Engineer: The target is an L,D-TPase catalytic domain-containing protein from unclassified Candidatus Omnitrophota.

Its sequence is: MRRSNNLLSDKLTLGEKLKISTYKLSIVIDKSQNTLILKGNEELLKTYTVSTGSNNSTPVGVFKITDKLIHPTWYKPDGKVIPYGSPENLLGTRWMGLTKEGYGIHGTLKPEKLGQQITDGCIRMRNEEVEELYGIITPGTEVTIVD

The starting design, a 94-residue minibinder, is: NKNDDADGAIILILRLAQLLEQLEMIKEVKDKEERKEELEDFKEQLKNFDKFMDRYGDIDDEELKELIKEFKEQAKEAFEEFEEEEEEEEEEEQ

Where does it sit on the target?

Analyst: On a largely helical site with nonpolar and charged parts. Binder helix 1 lies against target Y23, L45 and I136. Helix 2 meets target I70 and the charged R94, E128 and E131, while helix 3 reaches target L14 and K17. All structures and outcomes here come from computed predictions, not measurements.

Engineer: The first round makes the binder mutations D7M, L14S, L20F and F71M. What happens?

Analyst: It scores far below the start, which remains the current lead. Originally, binder L14 rests on target I136, and binder L20 and F71 both cover target L14. The variant has no reliable placement, so disrupted nonpolar packing is only an inference.

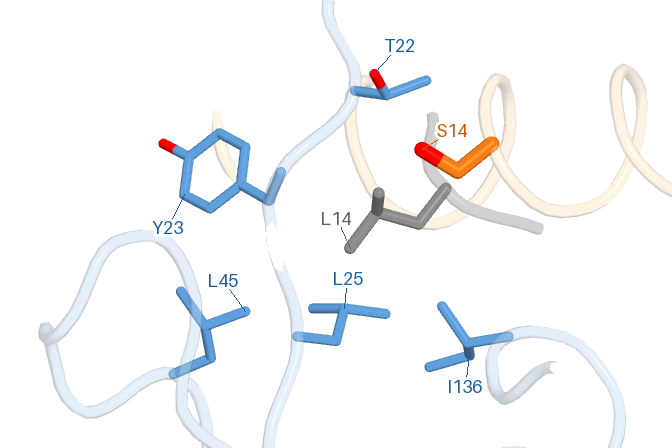
L14S overlaid on the earlier pose near target Y23, L25 and I136, with the old side chain gray, the new one orange and target residues blue. Throughout, dashed lines are the polar contacts of just the one model drawn; only those that persist from model to model count as bonds in the text.

Engineer: What about R15M, A17R and Q18N in helix 1, with F71H in helix 3?

Analyst: That is predicted to bind better, and all four enter the current lead. Binder M15 keeps arginine's contact with target I136 and adds target E132. Binder R17 hydrogen-bonds to the backbone of target Y23, and binder N18 to that of target G135, where glutamine only made contact. Binder H71 adds target K17. Pairing polar side chains with exposed backbone plausibly helps, but the pose shifts and no mutation is isolated.

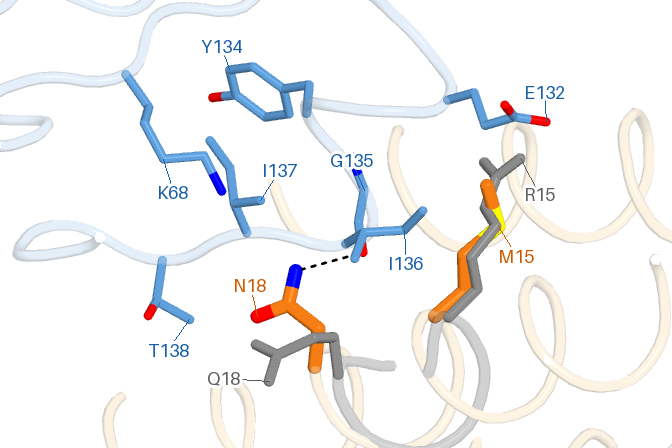
Q18N and R15M beside target E132, G135 and I136.

Engineer: Next are F52H in helix 2 and E63R, L67T and Q74W in helix 3.

Analyst: The variant scores below the current lead. Binder H52 lacks phenylalanine's contact with target E128, the smaller T67 loses target L8, and neither R63 nor W74 finds a firm partner. Weaker helix 3 packing may contribute.

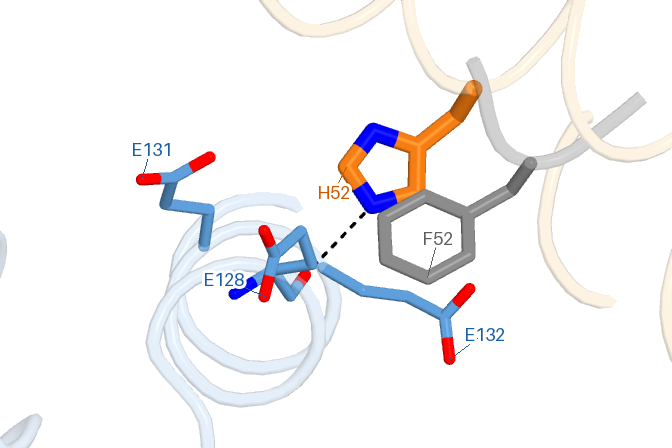
F52H near target E128, E131 and E132.

Engineer: How do L20R in helix 1 and Y56Q in helix 2 fare?

Analyst: Predicted binding is worse, so neither is kept. Binder L20 lies against target L14 and L18, while binder Y56 hydrogen-bonds to target K46 and E132. Neither replacement holds a contact. Arginine's charge probably suits the leucines poorly, and glutamine lacks tyrosine's reach and flat ring.

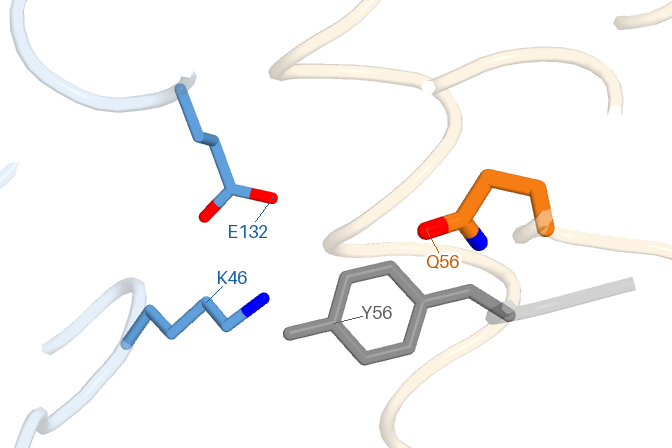
Y56Q with target K46 and E132.

Engineer: And A6Q with D7R, early in helix 1?

Analyst: They score about level, and the current lead stays. Binder A6's backbone hydrogen bond to target L45 disappears, and binder R7 only grazes that strand. In the shifted pose, binder N18 gains a bond to the backbone of target I136, which may compensate.

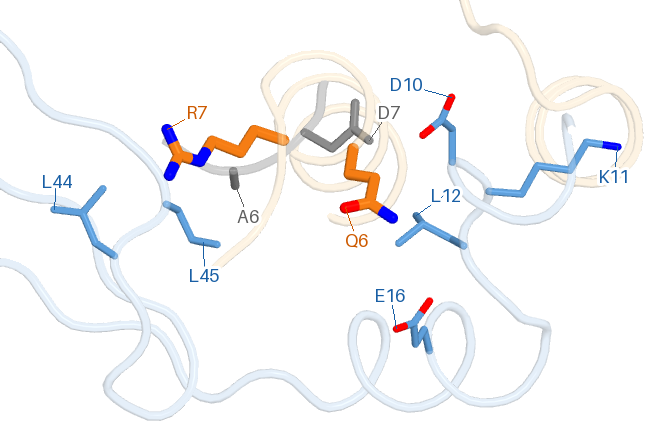
A6Q and D7R near target L44 and L45, with the old binder overlaid on the new pose.

Engineer: What do M15H and Q74F do?

Analyst: The pair is predicted to bind worse and is dropped. Binder H15 keeps methionine's partners and adds a hydrogen bond to the backbone of target E132, while F74 finds no lasting contact. But the pose moves, breaking the bonds from binder A6 to target L45 and binder R17 to target Y23. A local gain need not improve the whole interface.

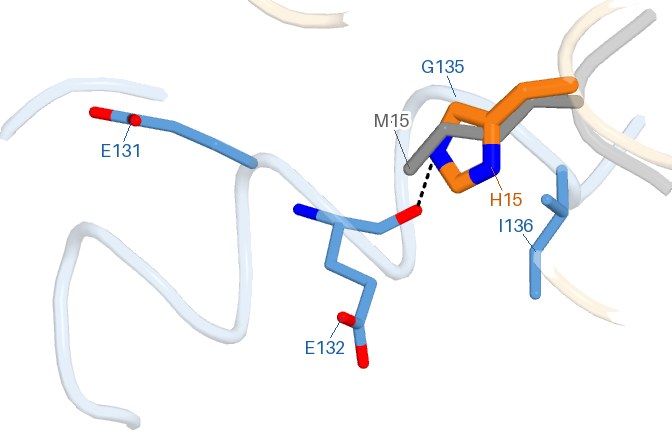
M15H among target E132, G135 and I136.

Engineer: Suppose the mutations are D7A, I13L, N48D and H71F.

Analyst: Predicted binding is essentially unchanged, and none carries forward. Binder A7 and L13 gain nonpolar contacts with target L45 and L18 respectively, while binder F71 loses target K17. On helix 2, D48 forms a salt bridge with target R94 but sits near the similarly negative target E131, so gains and costs may cancel.

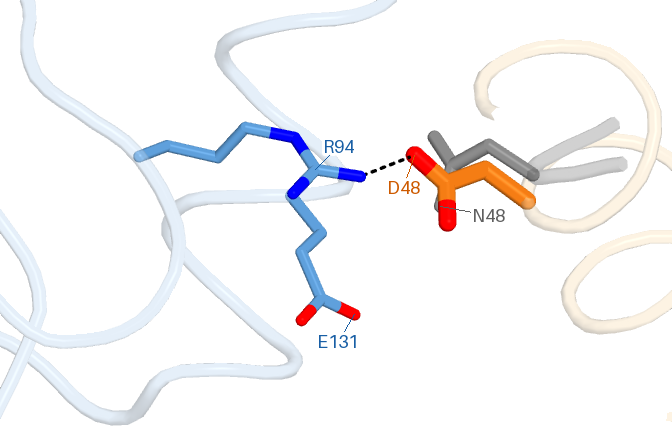
N48D with target R94 and E131.

Engineer: How about K2N, A9H, R55K and L64S?

Analyst: This round roughly ties with the current lead, which stands. On helix 2, K55 keeps arginine's salt bridge to target E128 and adds one to target E132, but approaches the positive target K46. Mixed charges may again offset each other. Binder S64 loses target L8, and binder N2 and H9 hardly engage.

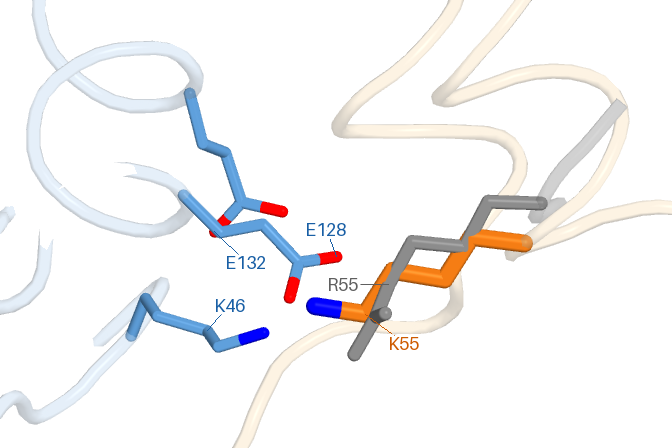
R55K near target K46, E128 and E132.

Engineer: What comes of D7V and L14T, both in helix 1?

Analyst: Together they score above the current lead, and both are carried forward. Binder V7 settles against target L45, where aspartate had no stable contact, and the smaller T14 keeps target I136 while releasing target Y23. The pose shifts: binder I10 gains target L45, N18 bonds to the backbone of target I136, and E44 pairs with target R94, although binder A6 and R17 lose their earlier bonds. Valine suits a leucine neighbor, but alanine also reached it in a level round, so the overall reseating may matter.

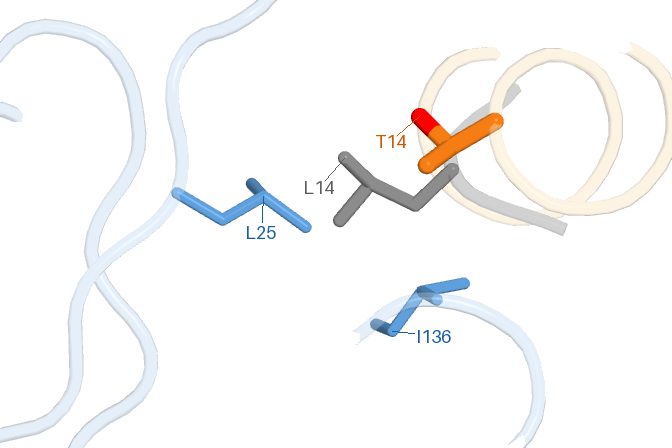
L14T near target L25 and I136, with the old binder overlaid on the new pose.

Engineer: From that design, what about I10F, D41W, K51R and the loop mutation D61L?

Analyst: They score far below it and are discarded. Binder F10 adds target L25, W41 adds target H71, L61 reaches target L8, and R51 keeps the salt bridge to target E131. However, binder E44 and Q45 lose contact with target I70 and Y134 respectively. Bulkier side chains may unsettle helix 2, though the contacts don't explain so large a drop.

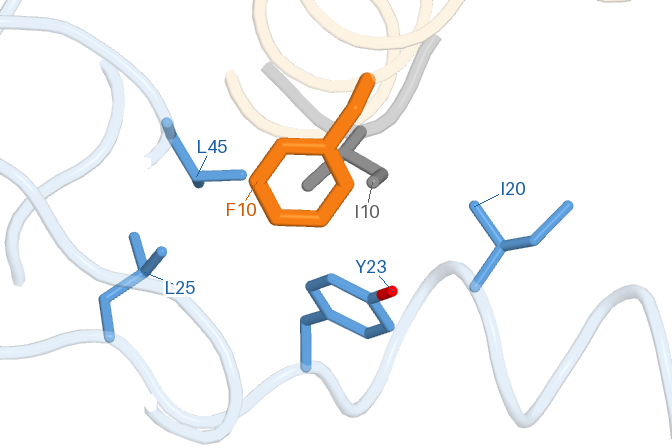
I10F among target Y23, L25 and L45.

Engineer: And I10D, I11M, M15V and L67F?

Analyst: Predicted binding is far worse, so the current lead holds. In that lead, binder I10 covers target Y23 and L45, I11 and M15 share target I136, and L67 meets target K17 and I20. The variant cannot be placed with confidence. Burying aspartate's charge against nonpolar residues is a plausible cost, but any of the four could contribute.

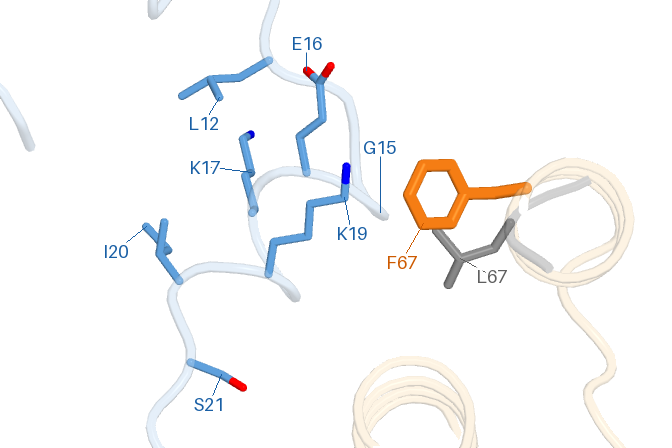
L67F near target K17 and I20.

Engineer: What if F52H is paired with E63G?

Analyst: It scores about the same, leaving the current lead in place. Binder H52 keeps target E132 but loses target E131. Glycine gives up most of glutamate's contact with the target's K11 and L12 loop, while binder E70 gains a salt bridge to target K17. Histidine seems tolerable here, which cautions against blaming it for the third round.

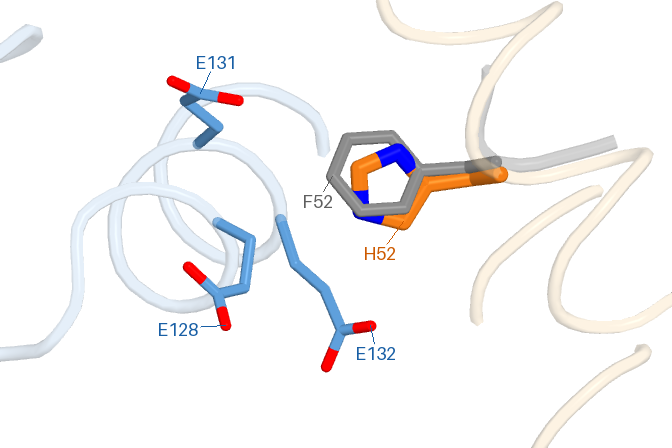
F52H alongside target E128, E131 and E132.

Engineer: How does D41W do with L64Q?

Analyst: That pair scores far below the current lead and is set aside. Binder W41 touches target I70 as aspartate does, and Q64 loses only faint contacts. Yet the pose shifts, separating binder E44 from target R94 and binder E63 from the target loop. Both rounds containing D41W fall steeply, suggesting tryptophan fits poorly, although it never appears alone.

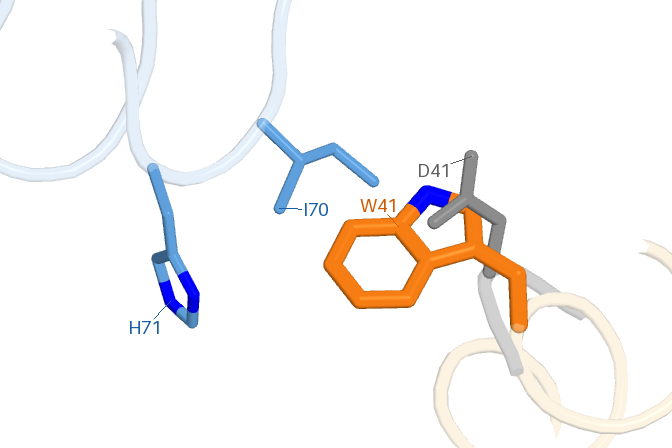
D41W by target I70 and H71, with the old binder overlaid on the new pose.

Engineer: What about N18I and Y56N?

Analyst: They are predicted to bind worse, and neither stays. Binder I18 touches target I136 and T138, but its side chain cannot make asparagine's hydrogen bonds to the target backbone. The short N56 loses tyrosine's bonds to target K46 and E132. Either loss could explain the decline.

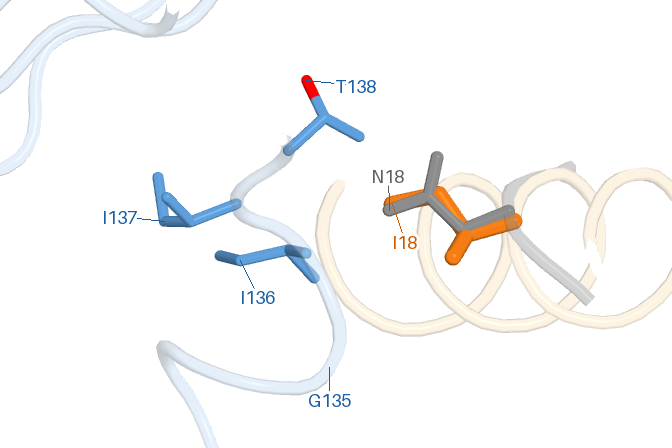
N18I beside target G135, I136 and T138.

Engineer: Take I10D, N18F, E44R and F52Y together.

Analyst: The result scores far below the current lead, which is retained. The binder adopts a different pose. Its D10 loses target L45, F18 replaces backbone hydrogen bonds with simple contact, and Y52 keeps only target E132. Binder R44, its charge reversed, pairs with target E131 instead of R94. Several anchors change at once, so the blame can't be divided.

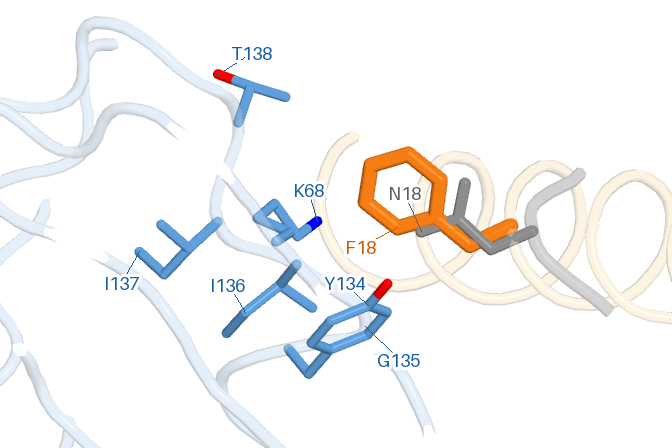
N18F near target G135 and I136, with the old binder overlaid on the new pose.

Engineer: And E62Q with E63N in helix 3?

Analyst: There is no clear change in predicted binding, and neither is adopted. Binder position 62 has no regular partner either way. Binder N63 still lies against target K11 and L12 and adds a hydrogen bond to the backbone of target D10, so these two negative charges on the binder appear dispensable.

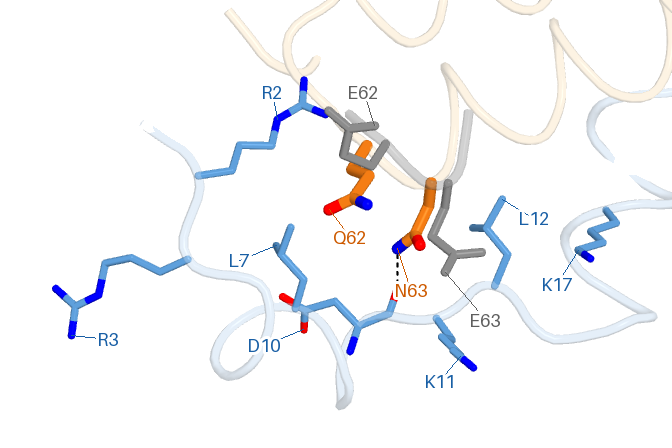
E63N and E62Q near target D10, K11 and L12.

Engineer: Which design is best overall?

Analyst: The one carrying R15M, A17R, Q18N and F71H, followed by D7V and L14T. It is predicted to bind better than the start, with a confidently modelled interface.

Its sequence is: NKNDDAVGAIILITMLRNLLEQLEMIKEVKDKEERKEELEDFKEQLKNFDKFMDRYGDIDDEELKELIKEHKEQAKEAFEEFEEEEEEEEEEEQ

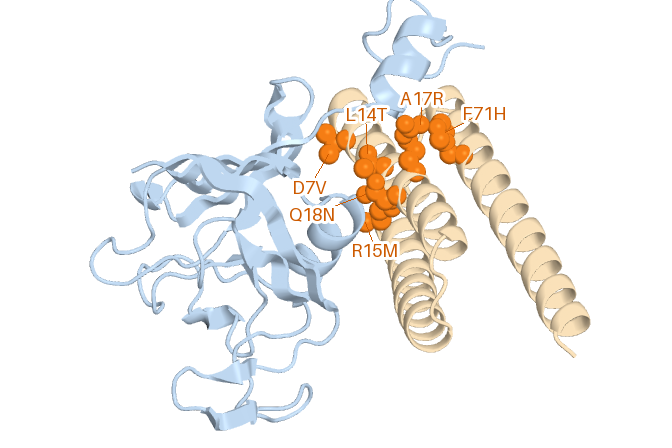
The whole final complex, with the target pale blue, the binder pale orange and side chains that differ from the start as orange spheres.

Engineer: So what does this target want from a binder?

Analyst: The predictions favor a nonpolar helix 1 face, with V7 and I10 against target L45, and I11, M15 and the compact T14 around target I136. Beside it they favor hydrogen-bonding side chains: binder N18 to the backbone of target G135 and I136, and binder R17 and H71 to target S21.

On helix 2, the favored design has a small D41 beside target I70, acidic E44 opposite target R94, basic K51 opposite target E131, and Y56 reaching target K46 and E132. On helix 3, L67 supplies nonpolar contact with target I20, while positions 62 and 63 look more tolerant.

Since mutations come in groups, the cautions are inferences. The predictions disfavor aspartate or a bulky ring at binder position 10, tryptophan at 41, nonpolar replacements for N18 and shorter ones for Y56. Extra contacts or salt bridges seem to offer little when they displace existing anchors or bring like charges together.